# Antibody Fv mutations at the interface with a bacteriocin immunity protein

The target is the bacteriocin immunity protein of Companilactobacillus.

Target sequence: MKKEAKLDLINNLLNELNSTLDNKDAKNFVFIAYSVINKPEKISMRVKEIPDALDELDRNFIALSQNDYHFSDESMKVYRQLRKLALSKFGHGWGGLIAAKLW

Starting Fv, with heavy (HC) and light (LC) chains each numbered sequentially: VH: EVQLVESGGGLVQPGGSLRLSCAASEFTFSSYLMSWVRQAPGKGLEWVSVITTSGSTKYADSVKGRFTISRDNSKNTLYLQMNSLRAEDTGVYYCARQFFGRLDYWGQGTLVTVSS VL: DIQMTQSPSSLSASVGDRVTITCQASQDVIRFLNWYQQKPGKAPKLLIFDATSLQTGVPSRFSASGSGTDFTFTISSLQPEDIATYYCHQGYSTPSTFGQGTRLEIK

In silico complex, binder last:
């Protein structure tokens, strides 16, 4: 998958994830991840931001879950797609333990 | 440039049905959330419905149970099935592309008139 | 539901004037606040998103500020082509909601 197509897919999954959330902090964390990824002007640099941005999103979602926020089935489905794409394309494994907590 | 073209508006009696279409081009339709927004004559904008890329839907309370949003990604087309139409449903219906809560591209609109 | 209250409902100003429109959300919408321009007989056009960001192709005389619940839209030097109705819109939660609109006229 070309870098541009992958970036588009990530951004659209973040868009969909944002639309499924009903918690202010969760929506803000998704917006921050989107903003960090798309801050560089060059697409090649944007793609490089994806791993760290999604790792921070994982951390923040775990913290919300630990503070009694319950993610809907729809949100979890979209987030699973996003995580699977991120893990398969960046050569670095994300913490499998963190992912298991969200599921 | 993104293009959205609505069709299917017209005159219909109260209690009737109508199906609106929105033909999309110049973007990857299947990758975007899509919305319908309406505007009664001389009035402001009212969000009606949204559909996600996976087909999940949400509706304004005023249309729940009567309107159904759908999409056919193979045809790049968004639909709004309107049943049990009322006079207060009269207005211009716009389709719009949705991204992080904003409606960044709009069609020209199609007029729906519900009148005896 | 989140109510959006615009002020004023209508406004008349001269070419070259600074125009300010305010929008208040009944709940915190963070930065999910958008501004649209609708000219007579036309579809709305997105001008500003994420509270302060200009959409591509929008003239720099348009600007906006705010976060949370209180938002301001400004035209720094009014032009004849700016005759329109302006709407704020929250995209934070469903149902997304619009202000009632501000009709802007040239004296």
């Amino acid at each position: 998958m070309k870098k541009e197509a992958k970036l588009d897919l990530i951004n659209n999954l973040l868009n969909e994830l944002n639309s499924t959330l009903d918690n202010k902090d969760a929506k803000n964390f998704v917006f921050i991840a989107y903003s960090v990824i798309n801050k560089p002007e060059k697409i090649s640099m944007r793609v490089k931001e994806i791993p760290d941005a999604l790792d921070e999103l994982d951390r923040n979602f775990i913290a919300l879950s630990q503070n009694d926020y319950h993610f809907s089935d729809e949100s979890m489905k979209v987030y699973r797609q996003l995580r699977k794409l991120a893990l398969s394309k960046f050569g670095h494994g994300w913490g499998g333990l963190i992912a298991a907590k969200l599921w | 440039e993104v293009q959205l073209v609505e069709s299917g508006g017209g005159l219909v009696q109260p209690g009737g049905s109508l199906r609106l279409s929105c033909a999309a081009s110049e973007f990857t339709f299947s990758s975007y959330l899509m919305s319908w927004v309406r505007q009664a004559p001389g009035k402001g904008l009212e969000w009606v419905s949204v559909i996600t890329t996976s087909g999940s839907t949400k509706y304004a309370d005023s249309v729940k149970g009567r309107f159904t949003i759908s999409r056919d990604n193979s045809k790049n087309t968004l639909y709004l099935q309107m049943n049990s139409l009322r006079a207060e449903d009269t207005g211009v219906y716009y389709c719009a592309r949705q991204f992080f809560g904003r409606l960044d591209y709009w069609g020209q609109g199609t007029l729906v008139t519900v009148s005896s | 539901d989140i109510q959006m209250t615009q002020s004023p409902s209508s406004l008349s100003a001269s070419v070259g004037d600074r125009v300010t429109i305010t929008c208040q959300a009944s709940q915190d919408v963070i930065r999910f606040l958008n501004w649209y321009q609708q000219k007579p007989g036309k579809a709305p056009k997105l001008l500003i998103f994420d509270a302060t960001s200009l959409q591509t192709g929008v003239p720099s005389r348009f600007s906006a500020s705010g976060s949370g619940t209180d938002f301001t839209f400004t035209i720094s030097s009014l032009q004849p082509e700016d005759i329109a109705t302006y709407y704020c819109h929250q995209g934070y939660s469903t149902p997304s909601t619009f202000g009632q609109g501000t009709r802007l006229e040239i004296k």

All structures and outcomes below are computed rather than measured, and real binding may differ.

## CDR-H3 and the surrounding loops

Trial 1 combines HC p.Phe100Leu, HC p.Gly101Asp and LC p.Asp50Thr. In the starting design, which is the initial baseline, HC Phe100 in CDR-H3 rests against target Leu14, Asn15, Asn18, Val30, Phe31 and Tyr34, and its backbone hydrogen-bonds to Asn15. HC Gly101 grazes target Asn18, and LC Asp50 in CDR-L2 lies against target Phe31. If these mutations are introduced, binding is predicted to weaken sharply. The model cannot place the variant reliably. Leucine may cover this helical, partly aromatic patch less well than a phenyl ring, although any of the three changes could be responsible.

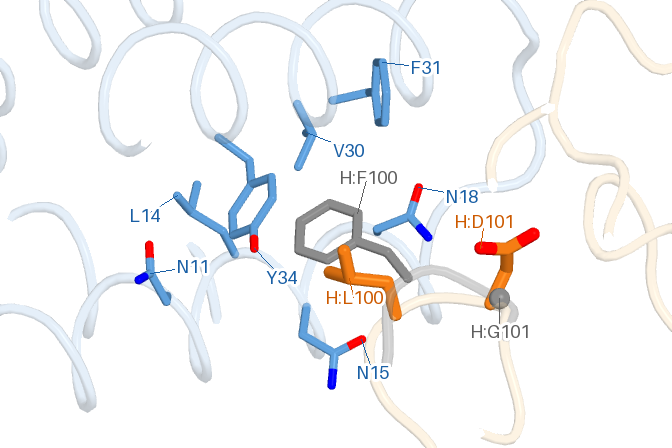
HC p.Phe100Leu and p.Gly101Asp are overlaid on the baseline pose near target Asn15, Asn18, Phe31 and Tyr34, with old side chains gray, new ones orange and target residues blue. Dashes in these pictures mark polar contacts in a single prediction; only those that persist from model to model count as bonds in the text.

Trial 2 introduces HC p.Leu33Phe, HC p.Phe100Ile and LC p.Tyr92Ala. Besides the HC Phe100 contacts, this involves HC Leu33 in CDR-H1, which touches target Glu16, and LC Tyr92 in CDR-L3, which lies along and hydrogen-bonds to target Lys24 and Lys27. With these mutations, the binder likely ranks far below the baseline. No dependable pose emerges. Removing two aromatic side chains plausibly costs contact surface, while the added ring may crowd HC position 33.

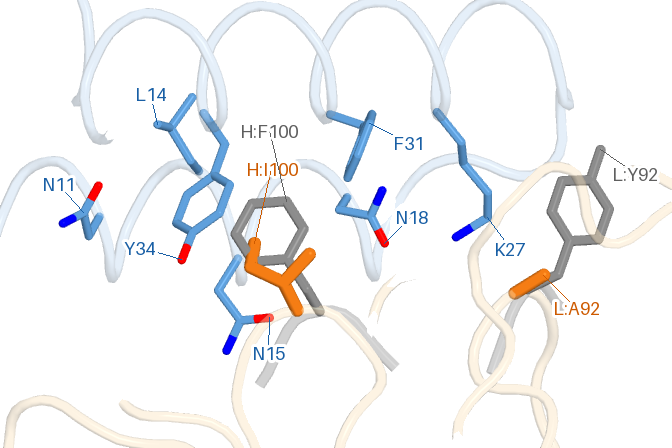
HC p.Phe100Ile and LC p.Tyr92Ala are shown with target Asn15, Lys27, Phe31 and Tyr34.

Trial 3 pairs HC p.Ser56Ala with HC p.Gly101Glu. The CDR-H2 serine hydrogen-bonds to target Glu74, and the glycine just reaches target Asn18. The variant's predicted affinity decreases greatly, and its placement is uncertain. Alanine lacks the hydroxyl for that bond, and glutamate adds bulk and charge where the loop may need glycine's small size or flexibility. The two effects cannot be separated.

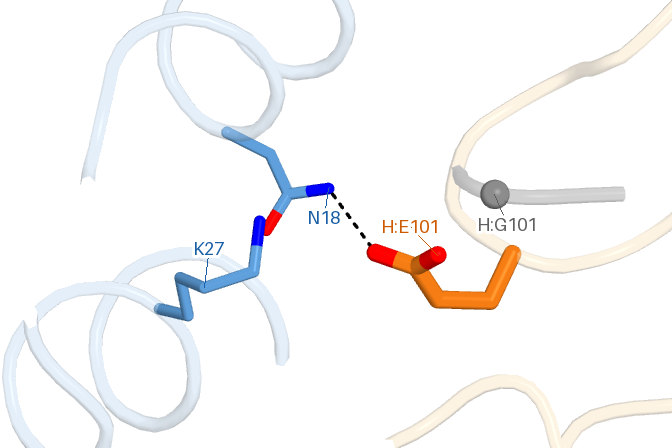
HC p.Gly101Glu is shown with target Asn18 and Lys27.

Trial 4 combines HC p.Thr53Tyr, p.Ser54Thr and p.Phe100Leu. HC Thr53 and Ser54 in CDR-H2 both hydrogen-bond to target Glu16, while HC Phe100 covers the patch around target Phe31. If all three are introduced, the predicted verdict is severe impairment. The complex is again poorly defined. Leucine at HC position 100 is shared with trial 1, but a bulky tyrosine could also disrupt the short hydroxyl contacts to target Glu16.

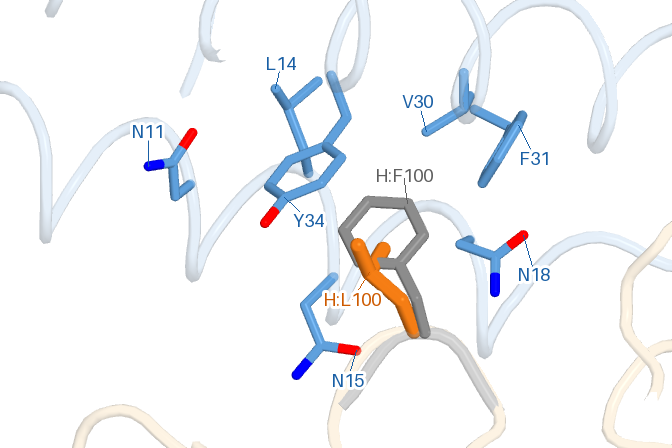
HC p.Phe100Leu is overlaid on the baseline pose beside target Leu14, Val30, Phe31 and Tyr34.

Trial 5 tests HC p.Ser56Asn and p.Phe100Lys, replacing the hydrogen-bond partner of target Glu74 and the ring against target Leu14 and Val30. If the pair is introduced, modelled binding becomes much weaker, with no trustworthy structure. Lysine would bring a charge into a largely nonpolar site that offers no acidic partner, a likely penalty whatever the asparagine does.

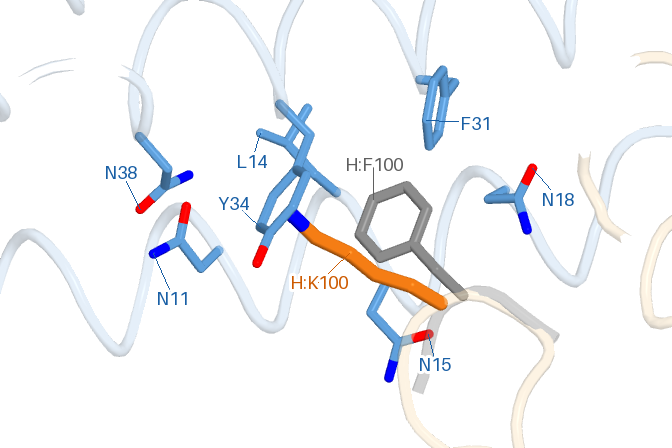
HC p.Phe100Lys is overlaid on the baseline pose near target Leu14, Asn15, Phe31 and Tyr34.

Trial 6 introduces HC p.Thr53His, HC p.Phe100Asn and LC p.Ile30Trp. The original residues contact, respectively, target Glu16, the patch around target Phe31, and target Lys24 and Asn28. With these mutations, the binder is expected to rank far below the baseline. Its position on the target is unresolved. Asparagine is probably too small and polar to stand in for the phenyl ring, and the other two replacements add bulk that may not fit.

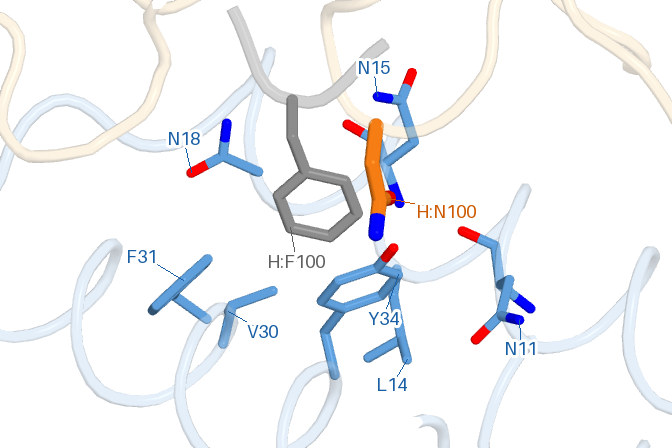
HC p.Phe100Asn is shown with target Leu14, Asn15, Asn18, Phe31 and Tyr34.

Trial 7 pairs HC p.Lys58Tyr with HC p.Phe100Tyr. The CDR-H2 lysine only brushes target Ser19, whereas the phenylalanine makes the broad contact already described. Computed affinity decreases steeply, and the model settles on no reliable arrangement. Tyrosine retains the ring at HC position 100, so the site may lack room or a partner for its hydroxyl. An effect of HC Tyr58 is not excluded.

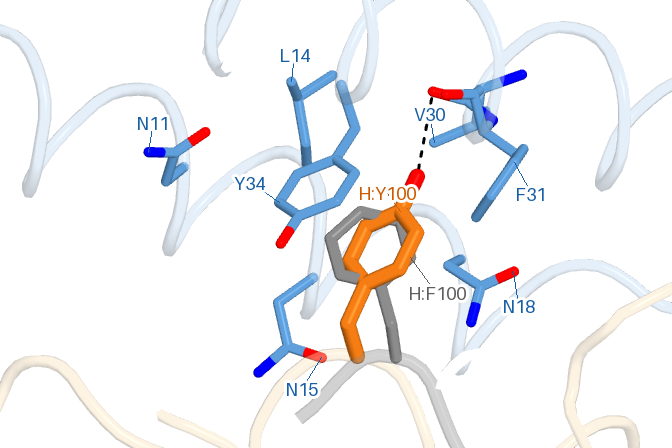
HC p.Phe100Tyr is shown with target Leu14, Val30, Phe31 and Tyr34.

Trial 8 changes adjacent CDR-H3 residues that both reach target Asn18, through HC p.Phe100Arg and p.Gly101Phe. If both are introduced, the expected verdict is major impairment. No credible pose results. Moving the ring one position along evidently does not compensate, perhaps because arginine puts charge on the nonpolar patch while the loop loses its glycine.

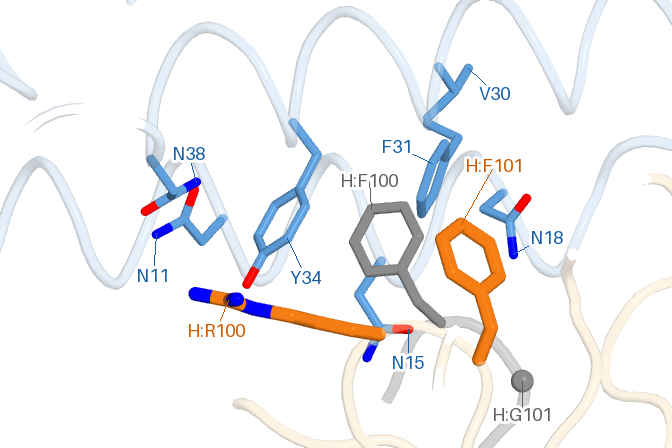
HC p.Phe100Arg and p.Gly101Phe are overlaid on the baseline pose near target Asn15, Asn18, Phe31 and Tyr34.

Trial 9 tests HC p.Phe100Thr alone, replacing the ring that spans target Leu14, Val30, Phe31 and Tyr34. If it is introduced, binding is predicted to weaken drastically, and the pose becomes unreliable. This single mutation is enough for the loss, probably because threonine is too short and polar to fill the site. Together with the earlier variants, it suggests that HC Phe100 anchors the interface. The starting design remains the baseline.

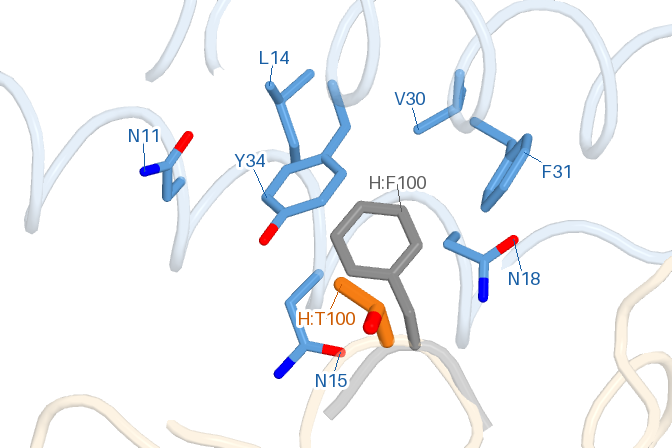
HC p.Phe100Thr is overlaid on the baseline pose beside target Leu14, Val30, Phe31 and Tyr34.

## CDR-H1 and the light-chain edge

Trial 10 introduces HC p.Leu33Ile, where the leucine leans against target Glu16. With this mutation, the binder likely ranks above the baseline. The isoleucine contacts target Asn15 instead, and target Glu16 gains hydrogen bonds from HC Thr52 and the backbone of HC Thr53. The two side chains are the same size, so branching nearer the backbone may let CDR-H2 settle more closely around the glutamate. This variant becomes the baseline.

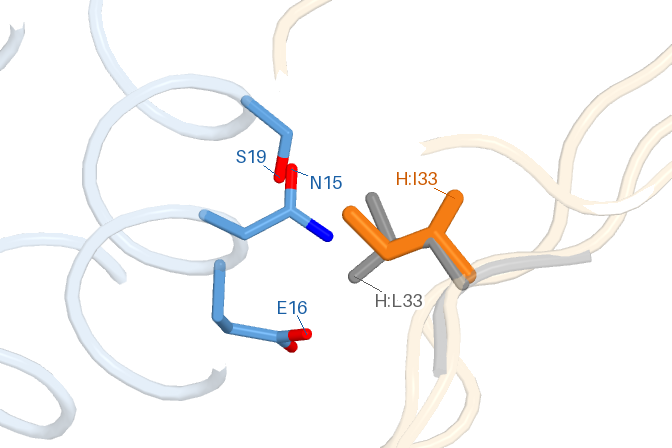
HC p.Leu33Ile is shown with target Asn15, Glu16 and Ser19.

Trial 11 tests LC p.Thr94Tyr in CDR-L3, where the threonine has no consistent contact with the target. Predicted affinity is roughly maintained. The tyrosine just reaches target Ser19, and LC Arg31 gains a hydrogen bond to target Asn28. These peripheral contacts apparently add little, and the mutation is not kept.

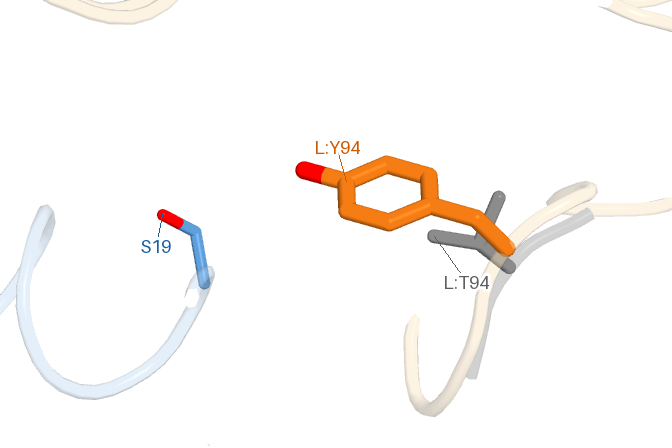
LC p.Thr94Tyr is shown with target Ser19.

Trial 12 combines HC p.Tyr32Lys, LC p.Ile30Leu and LC p.Thr94Tyr. HC Tyr32 rests on target Asn12, LC Ile30 in CDR-L1 touches target Lys24 and Asn28, and LC Thr94 makes no lasting contact. If these are introduced, the predicted verdict is improvement. HC Lys32 forms a salt bridge with target Asp8 and a hydrogen bond to target Asn12, which also gains one from HC Ser31. LC Leu30 keeps the isoleucine's contacts, and LC Tyr94 again skims target Ser19. The new polar contacts are a plausible explanation, given that the tyrosine alone changes little, but the lysine is not tested separately. All three mutations enter the baseline.

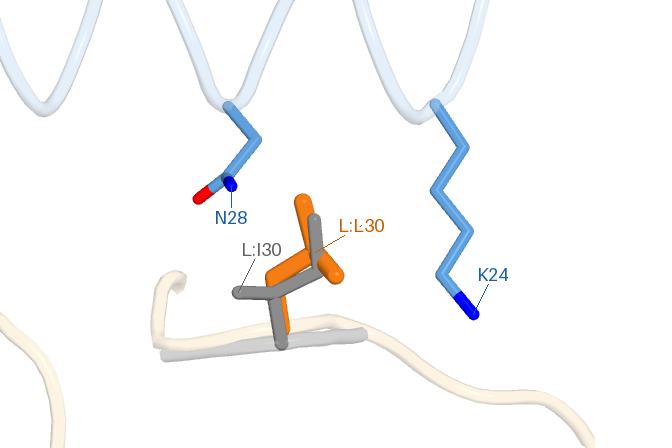
LC p.Ile30Leu is shown with target Lys24 and Asn28.

Trial 13 introduces HC p.Ile33Lys, replacing the side chain that sits against target Asn15. If this mutation is made, binding is expected to weaken severely. The model gives no dependable complex. Although target Glu16 is nearby, a long, charged side chain seems ill suited to a space that accommodates compact aliphatic ones.

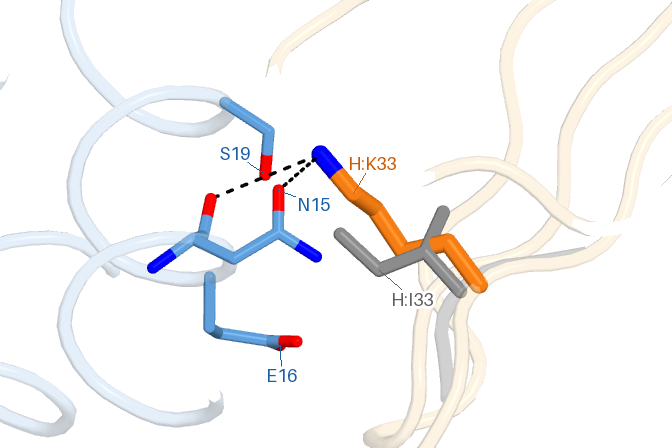
HC p.Ile33Lys is shown with target Asn15, Glu16 and Ser19.

## The CDR3 loops and the surface around target Glu16

Trial 14 tests HC p.Phe99Ile in CDR-H3, where the ring lies against target Asn11, Asn15 and Tyr34. With this mutation, the binder likely ranks far below the baseline. Isoleucine loses target Asn11 and only grazes Asn15 and Tyr34, and a contact gained between LC Phe32 and target Lys27 does not compensate. Hydrophobicity alone appears insufficient without the ring's reach and flat face.

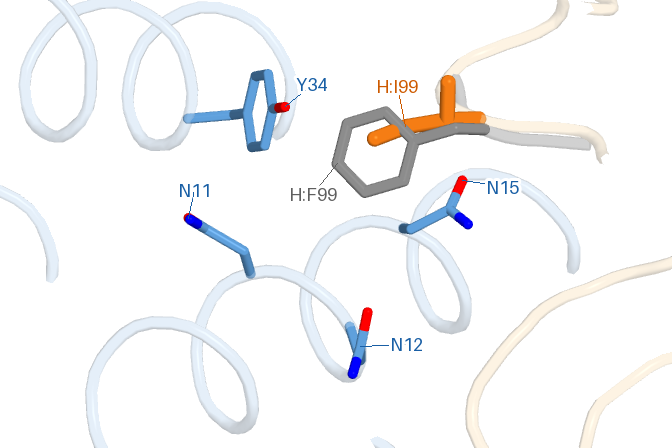
HC p.Phe99Ile is shown with target Asn11, Asn12, Asn15 and Tyr34.

Trial 15 pairs HC p.Gln98Glu with LC p.Tyr92Leu. HC Gln98 makes a backbone hydrogen bond to target Asn15, while LC Tyr92 lies along target Lys24 and Lys27 and makes a backbone bond to the latter. The variant's predicted affinity increases. Both replacements preserve these contacts, so leucine seems sufficient against the lysines' nonpolar stems. LC Tyr94 now presses against and hydrogen-bonds to target Ser19, and HC Ser54 adds a backbone bond to target Glu16. However, HC Lys32 loses its salt bridge to target Asp8, and LC Phe32 leaves target Asn18. A small repositioning may explain the gain, which cannot be assigned to either mutation. Both are carried forward.

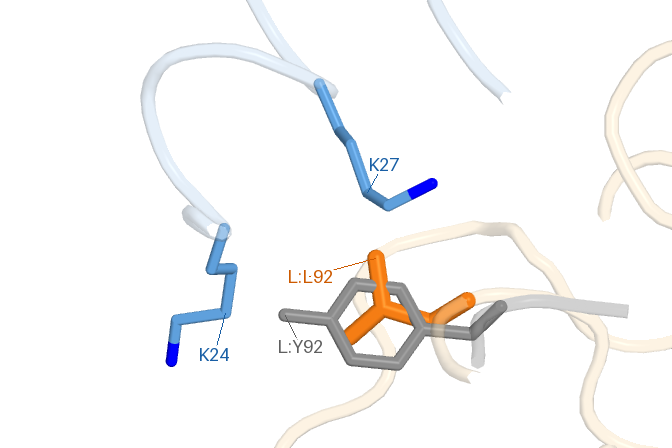
LC p.Tyr92Leu is shown with target Lys24 and Lys27.

Trial 16 combines HC p.Thr52Pro, HC p.Ser54Thr and LC p.Asp28Leu. The two HC residues hydrogen-bond to target Glu16, and LC Asp28 forms a salt bridge with target Lys24. If these mutations are introduced, the expected verdict is little or no change. HC Thr54 keeps the serine's bonds, HC Pro52 only skims target Glu16 and Ser19, and LC Leu28 has a backbone bond to target Lys24 in place of the salt bridge. HC Gly55 and Ser56 gain backbone bonds to target Glu16 and Glu74, respectively. Meanwhile, HC Lys32 and LC Tyr94 lose their hydrogen bonds, and HC Thr53 no longer nestles against target Glu16. Gains and losses appear to cancel, and the baseline stands.

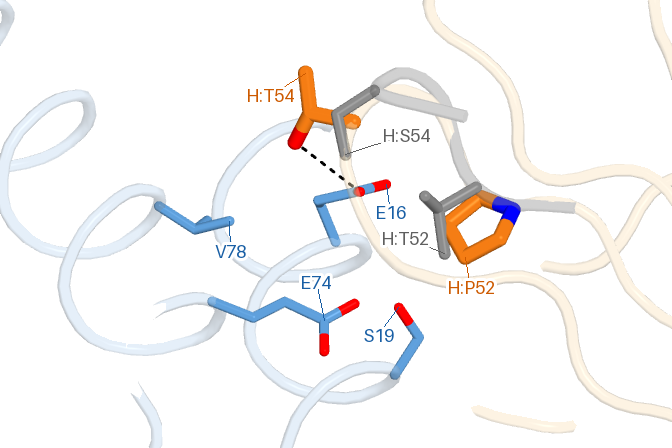
HC p.Ser54Thr and p.Thr52Pro are shown with target Glu16, Ser19, Glu74 and Val78.

Trial 17 introduces HC p.Ile33Tyr at the contact with target Asn15. If it is introduced, modelled binding weakens greatly. The tyrosine reaches target Ser19 and hydrogen-bonds to it, and new contacts form with target Asn18, Lys24 and Tyr34. However, HC Thr52 loses its hold on target Glu16, and HC Ser31 loses its bond to target Asn12. The larger ring probably displaces these neighbours, consistent with a preference for a compact side chain. The mutation is not kept.

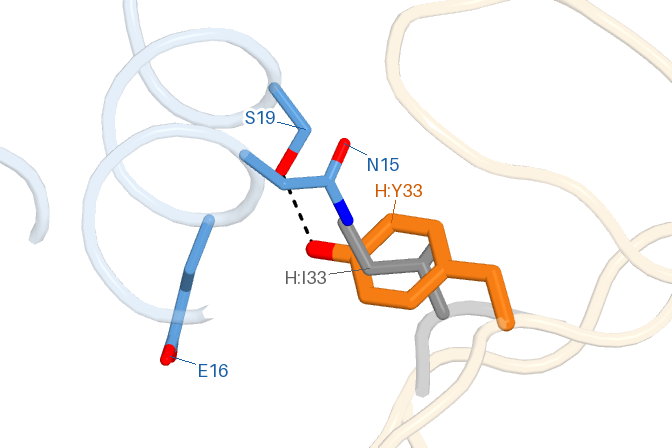
HC p.Ile33Tyr is shown with target Asn15, Glu16 and Ser19.

## The resulting interface

The best design is the trial 15 variant, which carries HC p.Tyr32Lys, p.Leu33Ile and p.Gln98Glu with LC p.Ile30Leu, p.Tyr92Leu and p.Thr94Tyr. It is predicted to bind far better than the starting design, and its interface is modelled with confidence.

Final sequence: VH: EVQLVESGGGLVQPGGSLRLSCAASEFTFSSKIMSWVRQAPGKGLEWVSVITTSGSTKYADSVKGRFTISRDNSKNTLYLQMNSLRAEDTGVYYCAREFFGRLDYWGQGTLVTVSS VL: DIQMTQSPSSLSASVGDRVTITCQASQDVLRFLNWYQQKPGKAPKLLIFDATSLQTGVPSRFSASGSGTDFTFTISSLQPEDIATYYCHQGLSYPSTFGQGTRLEIK

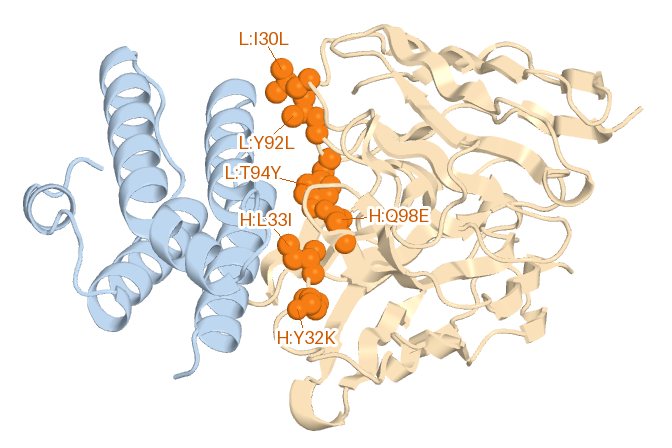
The whole final complex is shown with the target pale blue, the binder pale orange and the side chains that differ from the start as orange spheres.

The predictions favor a binder that keeps HC Phe99 and Phe100 against the helical surface formed by target Leu14, Asn15, Asn18, Val30, Phe31 and Tyr34. Beside them, they favor compact isoleucine at HC position 33 and small hydroxyl residues at HC positions 52 to 54 and 56 to engage target Glu16 and Glu74. The edges appear more tolerant. Polar HC Ser31 and Lys32 suit target Asn12, leucines at LC positions 30 and 92 suit the surface around target Lys24, and LC Tyr94 can bond to target Ser19. Neither salt bridge, to target Asp8 or Lys24, appears essential.

The predictions argue against replacing either CDR-H3 phenylalanine and against long, charged or aromatic residues at HC position 33. HC Gly101 also seems best retained, although it changes only alongside other mutations. New contacts at the rim appear to be a poor trade when they disturb the aromatic core or the hydrogen bonding around target Glu16.